Designing a minibinder against a mite TATA-box-binding protein

The surface covered by this binder was a broad stretch of β-strands on TATA-box-binding protein 2-like from Panonychus citri. The strands mixed hydrophobic side chains with asparagines, threonines and many basic residues, and the flanking loops carried exposed phenylalanines. The binder was a 64-residue protein with four helices.

Target sequence, possibly one domain of the protein: MVLIEDIVVNNIVMSFKLNDKLDRVKVKESFPSVDYPKRFSGGILKLDGGCLLIFNSGKINVTGVKSYEAAFNLIDKFCDIYPDNLYKTEAKVVNIVAHSRLITNFIYSRLDSFPYCSYEPELFPGVHVKVDNSNVIFIIFKRTGRVTVTGIRDIIELNKYFDLFKRIYRA

Starting binder: ADVFERLLRYARRLARRNPGDPFTRLLLEFLSIAKESGSEEALEAALEIFRNSFGDDFIEEFER

All structures and outcomes here were computed from a structural model, and none was verified by measurement. Each variant was made from the best binder so far, called the parent, and compared with it.

1. L14M, S53R and R64L were strongly disfavored by the calculation. In the parent, S53 on helix 3 hydrogen-bonded to target N11 and lay against V97, a spot where arginine may have been too bulky. Binder L14 had only grazed the target, and R64 had sat near the like charge of target R143. The variant could not be placed reliably, so the cause remained uncertain.

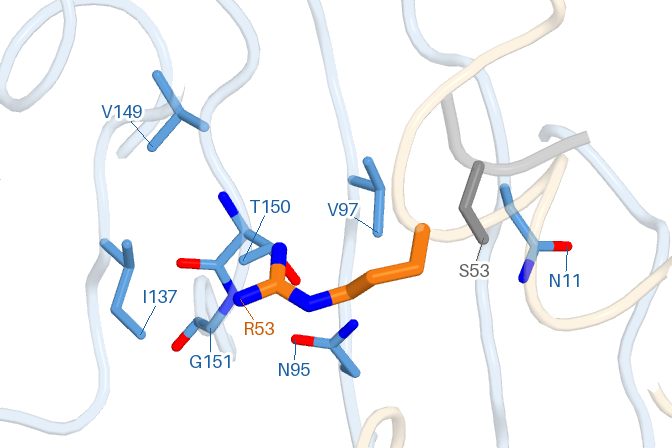
S53R is overlaid on the parent's pose near target N11 and V97, with the old side chain gray, the new one orange and target residues blue. In every panel, a dashed line is a polar contact in that particular model; the discussion ignores those that don't recur across predictions.

2. P22E, F23A and F62Y were predicted to bind far better. On helix 2, E22 gained a salt bridge to target K92 while still touching V94, and the smaller A23 kept target N95 but let go of V13. On helix 4, Y62 retained target F124 and added a hydrogen bond to the L123 backbone. The new polar contacts plausibly helped, although the pose also shifted and no edit was tested alone. All three were carried forward.

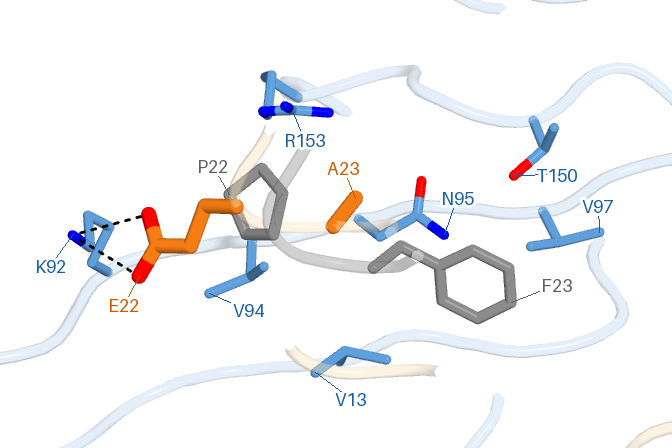
F23A and P22E are shown with target V13, K92, V94 and N95.

3. L26K, A34V and F54I were predicted to be very harmful. The parent's F54, on helix 3, nestled among target F124, I139, F141 and T148. On helix 2, L26 met target N61 and V94, while A34 brushed target I44. No dependable pose emerged, perhaps because an aromatic ring was lost or a charge replaced a packing side chain.

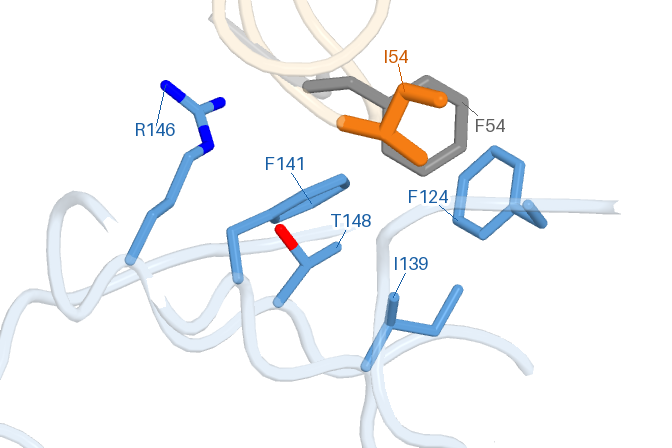
F54I is shown among target F124, I139, F141 and T148.

4. The calculation strongly disfavored R17K, E22L and E41K. Binder R17 had formed a salt bridge with target E120, and binder E22 another with target K92, which leucine could not preserve. Binder E41 had rested against target K46, where a lysine might be repelled. These explanations stayed tentative because the model found no convincing pose.

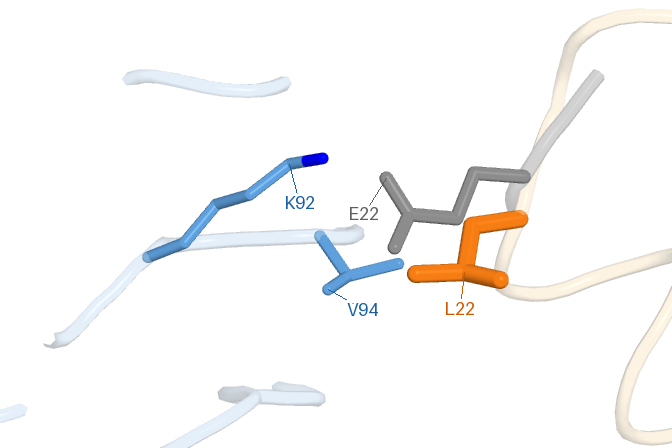
E22L is shown beside target K92 and V94.

5. R13L, S32V and G55Q were predicted to bind far worse. On helix 1, R13 had paired with target E120 and leaned on L123, and leucine could offer only the nonpolar part of that interaction. Binder S32 had touched target F40, and the loop glycine G55 had skimmed target R146. With the variant's placement unresolved, either lost charge or a strained loop could have contributed.

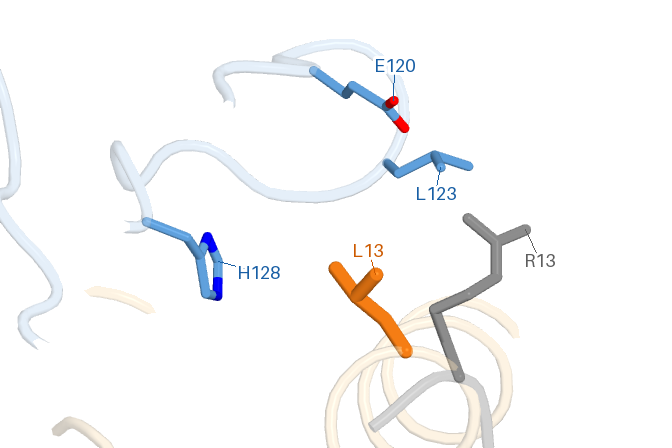
R13L is shown with target E120, L123 and H128.

6. Y10F and N52R were heavily disfavored by the calculation. The parent's Y10, on helix 1, lay against target L123, F124 and H128 and hydrogen-bonded to the histidine. Phenylalanine lacks the hydroxyl likely needed for that bond. Binder N52 had made backbone hydrogen bonds to target N10 and R146, which arginine could in principle retain, but no trustworthy pose was available to check.

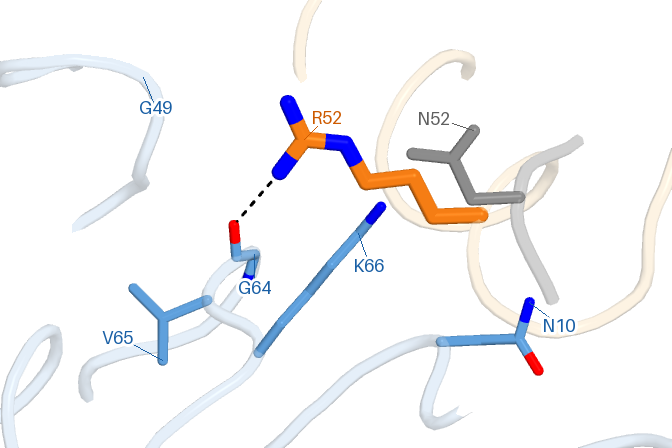
N52R is shown near target N10, G64 and K66.

7. S39I, A45E and F54Q were predicted to be very harmful. Binder S39, in a loop, had hydrogen-bonded to target D35, and binder A45 had scarcely reached target K46 and C51. The edits removed the serine hydroxyl and put a polar amide where binder F54 had met a hydrophobic patch. Either might explain why the model could not settle on a pose.

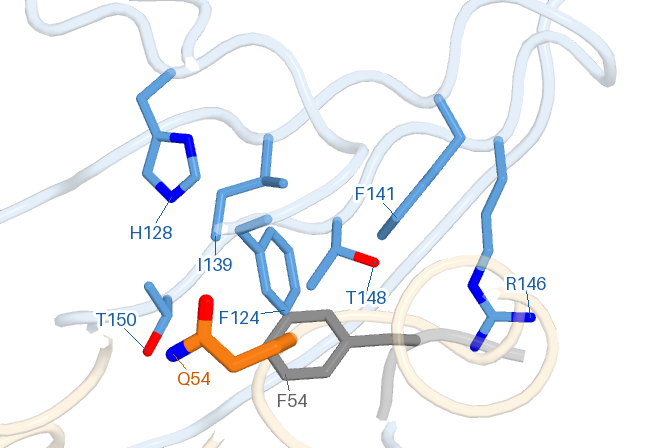
F54Q is overlaid on the parent's pose among target F124, I139, F141 and T148.

8. L26N, E36Y and I49T were predicted to bind worse. Binder N26 gained a hydrogen bond to target N61 but lost the packing against V94. Further along helix 2, Y36 gave up a salt bridge to target R39 and contact with F40. On helix 3, T49 only grazed the surface where isoleucine had met target N11 and G64. The new hydrogen bond apparently did not repay these losses.

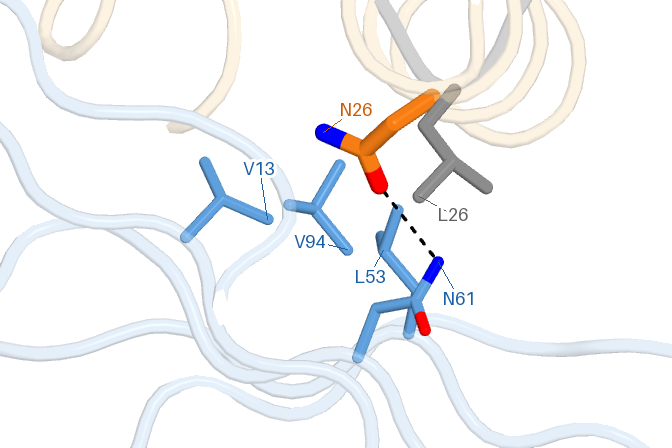
L26N is shown with target V13, L53, N61 and V94.

9. The calculation strongly disfavored R13D, E22V and Y62S. Binder position 13 now carried an acid where it had faced target E120, and position 22 lost the charge that paired with target K92. Serine also removed the ring with which binder Y62 had covered target F124 and P125. Each was a plausible liability, and the variant had no reliable pose.

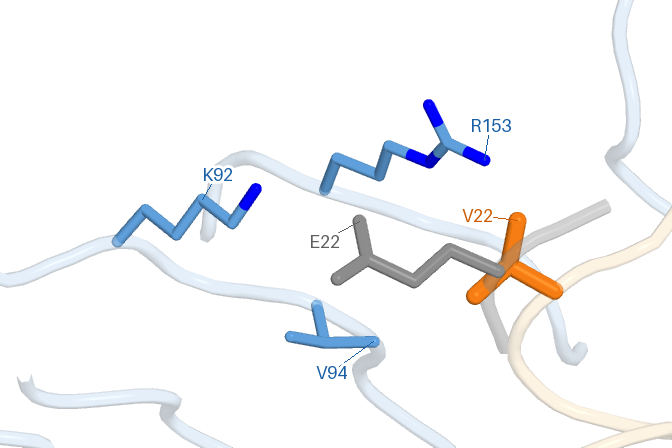
E22V is shown near target K92, V94 and R153.

10. N52R, F54Y and D57E were favored by the calculation. On helix 4, D57 had only touched target T144, whereas the longer E57 hydrogen-bonded to it, formed a salt bridge with target R101 and lay against F141 and R146. Binder R52 added a hydrogen bond to the backbone of target G64, despite approaching the positive K66. Binder Y54 kept only target I139 of its former partners. Glutamate's reach may have helped, but its share was not isolated. This variant became the parent.

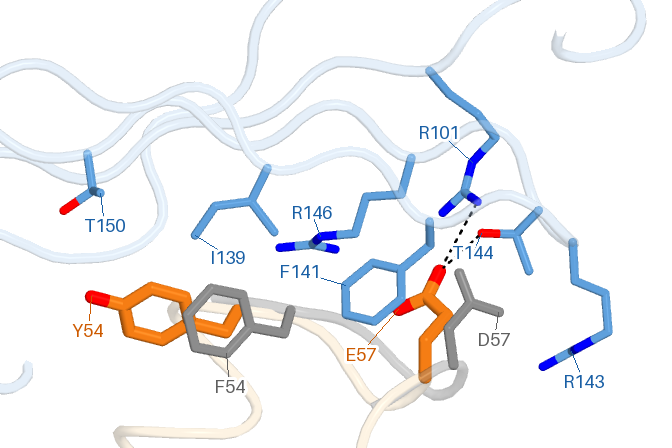
F54Y and D57E are shown with target R101, I139, F141, T144 and R146.

11. A45Q and F58V were predicted to be helpful. Where alanine on helix 3 had hardly reached target K46 and C51, glutamine rested against both and hydrogen-bonded to the G50 backbone. On helix 4, V58 kept target F124 and P125 and added F141, suggesting that a large ring was unnecessary there. Both edits were carried forward.

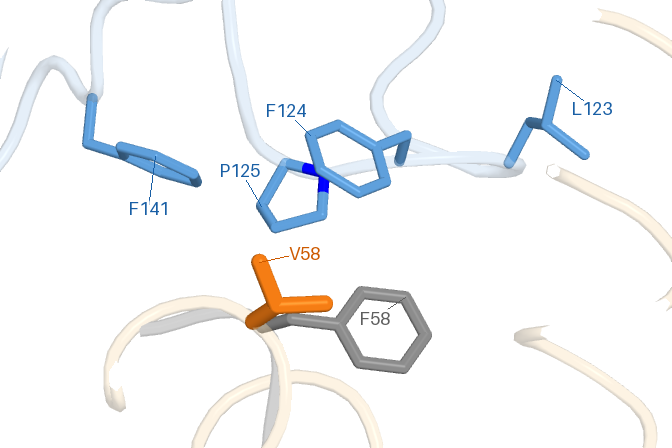
F58V is shown beside target F124, P125 and F141.

12. Y10F and S53T were predicted to bind far worse. Binder position 10 again lost the hydroxyl that could bond to target H128. Binder S53 had sat against target V97, with a backbone hydrogen bond to R146, and threonine's extra methyl may have crowded that spot. The model offered no credible pose to distinguish these possibilities.

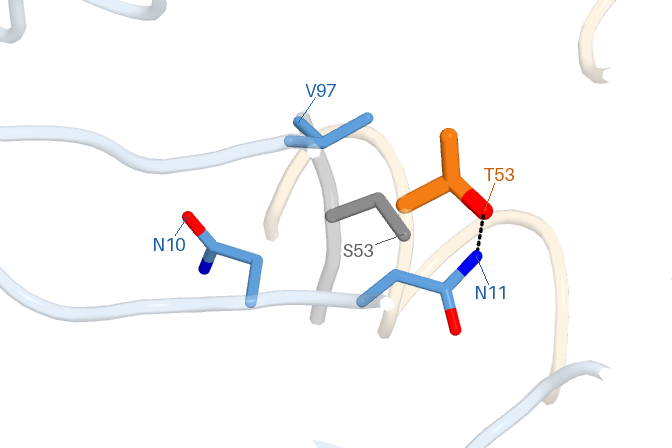
S53T is shown with target N10, N11 and V97.

13. R17L, T24F and F30M were disfavored by the calculation. The binder adopted a different pose, in which L17 traded the salt bridge with target E120 for the hydrophobic patch around F124 and I139. Binder position 24, previously without a steady partner, now met target F40, I44 and L53. Binder M30 lost the phenylalanine's contacts with target I44, C51, L53 and T63. The added hydrophobic groups may have encouraged this poorer arrangement.

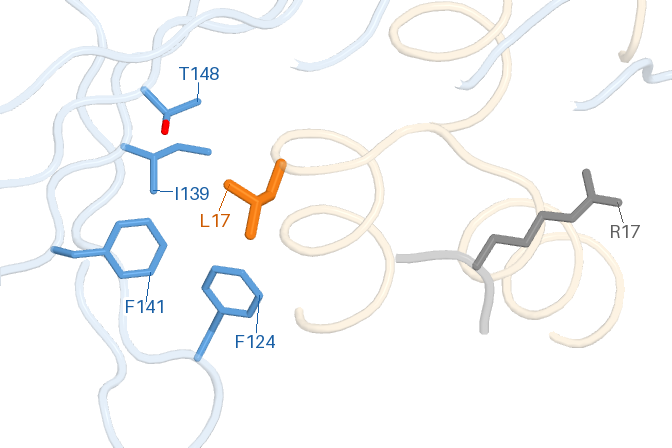
R17L is shown near target F124, I139, F141 and T148, with the old binder overlaid on the new pose.

14. R17L, A23G and E36R were predicted to be very harmful. Binder L17 touched target H128 and I137 in place of pairing with E120, while binder Y10 lost its packing against target L123 and F124. On helix 2, G23 retained only a glancing contact with target N95, as did binder R36 with target P37 and F40. Both helices seemed less well seated.

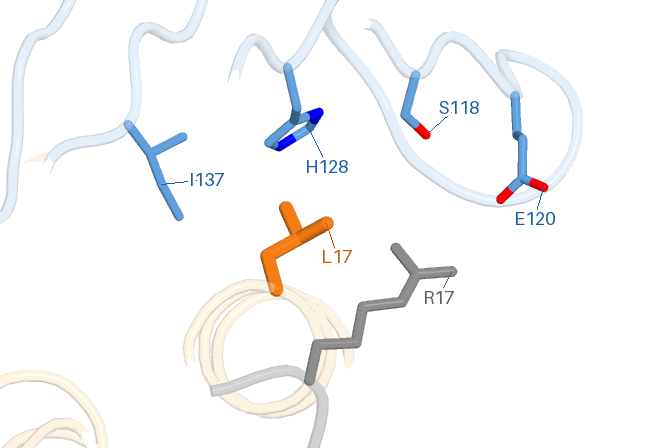
R17L is shown with target S118, E120, H128 and I137.

15. The calculation strongly disfavored T24F and E29D. On helix 2, F24 found new contacts with target I137 and T150, but the shorter D29 no longer reached target F55, and binder I33 lost that contact too. The added ring or the shortened acid may have disturbed how this helix lay across the strands.

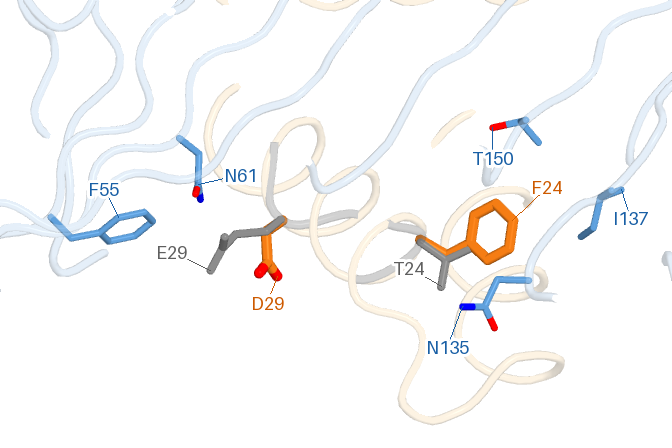
E29D and T24F are shown with target F55, I137 and T150.

16. R13Q and R17L were predicted to bind far worse. Both arginines on helix 1 had formed salt bridges with target E120, and neither replacement was charged. The variant could not be positioned with confidence, consistent with this pair helping to anchor the helix.

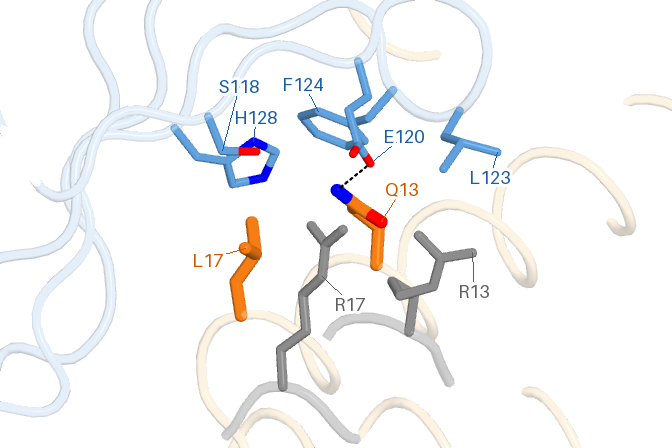
R17L and R13Q are shown near target E120, L123 and H128.

The best design overall was variant 11, which carried P22E, F23A, A45Q, N52R, F54Y, D57E, F58V and F62Y. It was predicted to bind far better than the start, and its interface was modelled with confidence.

Final binder: ADVFERLLRYARRLARRNPGDEATRLLLEFLSIAKESGSEEALEQALEIFRRSYGDEVIEEYER

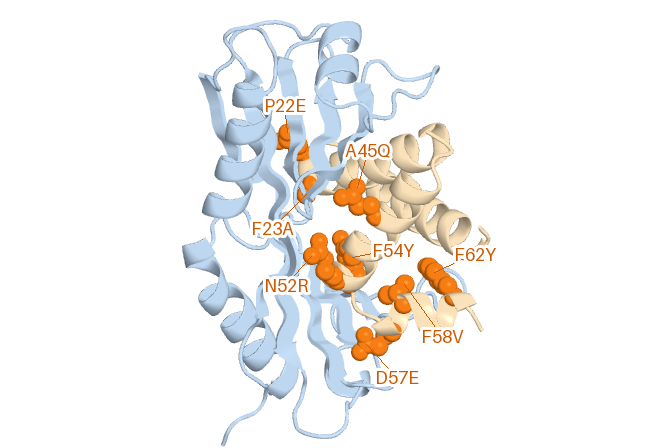
The final complex is shown with the target pale blue, the binder pale orange and side chains changed from the start as orange spheres.

Because edits always came in groups, the preferences at single positions remained inferences. On helix 1, the predictions favored arginines at 13 and 17 facing target E120, and a tyrosine at 10 bonding to target H128. On helix 2, they favored glutamate at 22 for target K92, alanine at 23, and hydrophobic side chains at 26, 30 and 33 lying across the strands. On helices 3 and 4, they favored glutamine at 45, isoleucine at 49, a small serine at 53, an aromatic ring at 54 and a glutamate at 57 long enough to reach target R101, with valine at 58 and tyrosine at 62 against target F124.

The calculation disfavored variants that removed these charge pairs or the hydroxyl at binder position 10, made 26 polar, enlarged 53, took the ring from 54 or added one at 24. New hydrophobic contacts were not predicted to pay off when existing salt bridges or packing were lost along the way.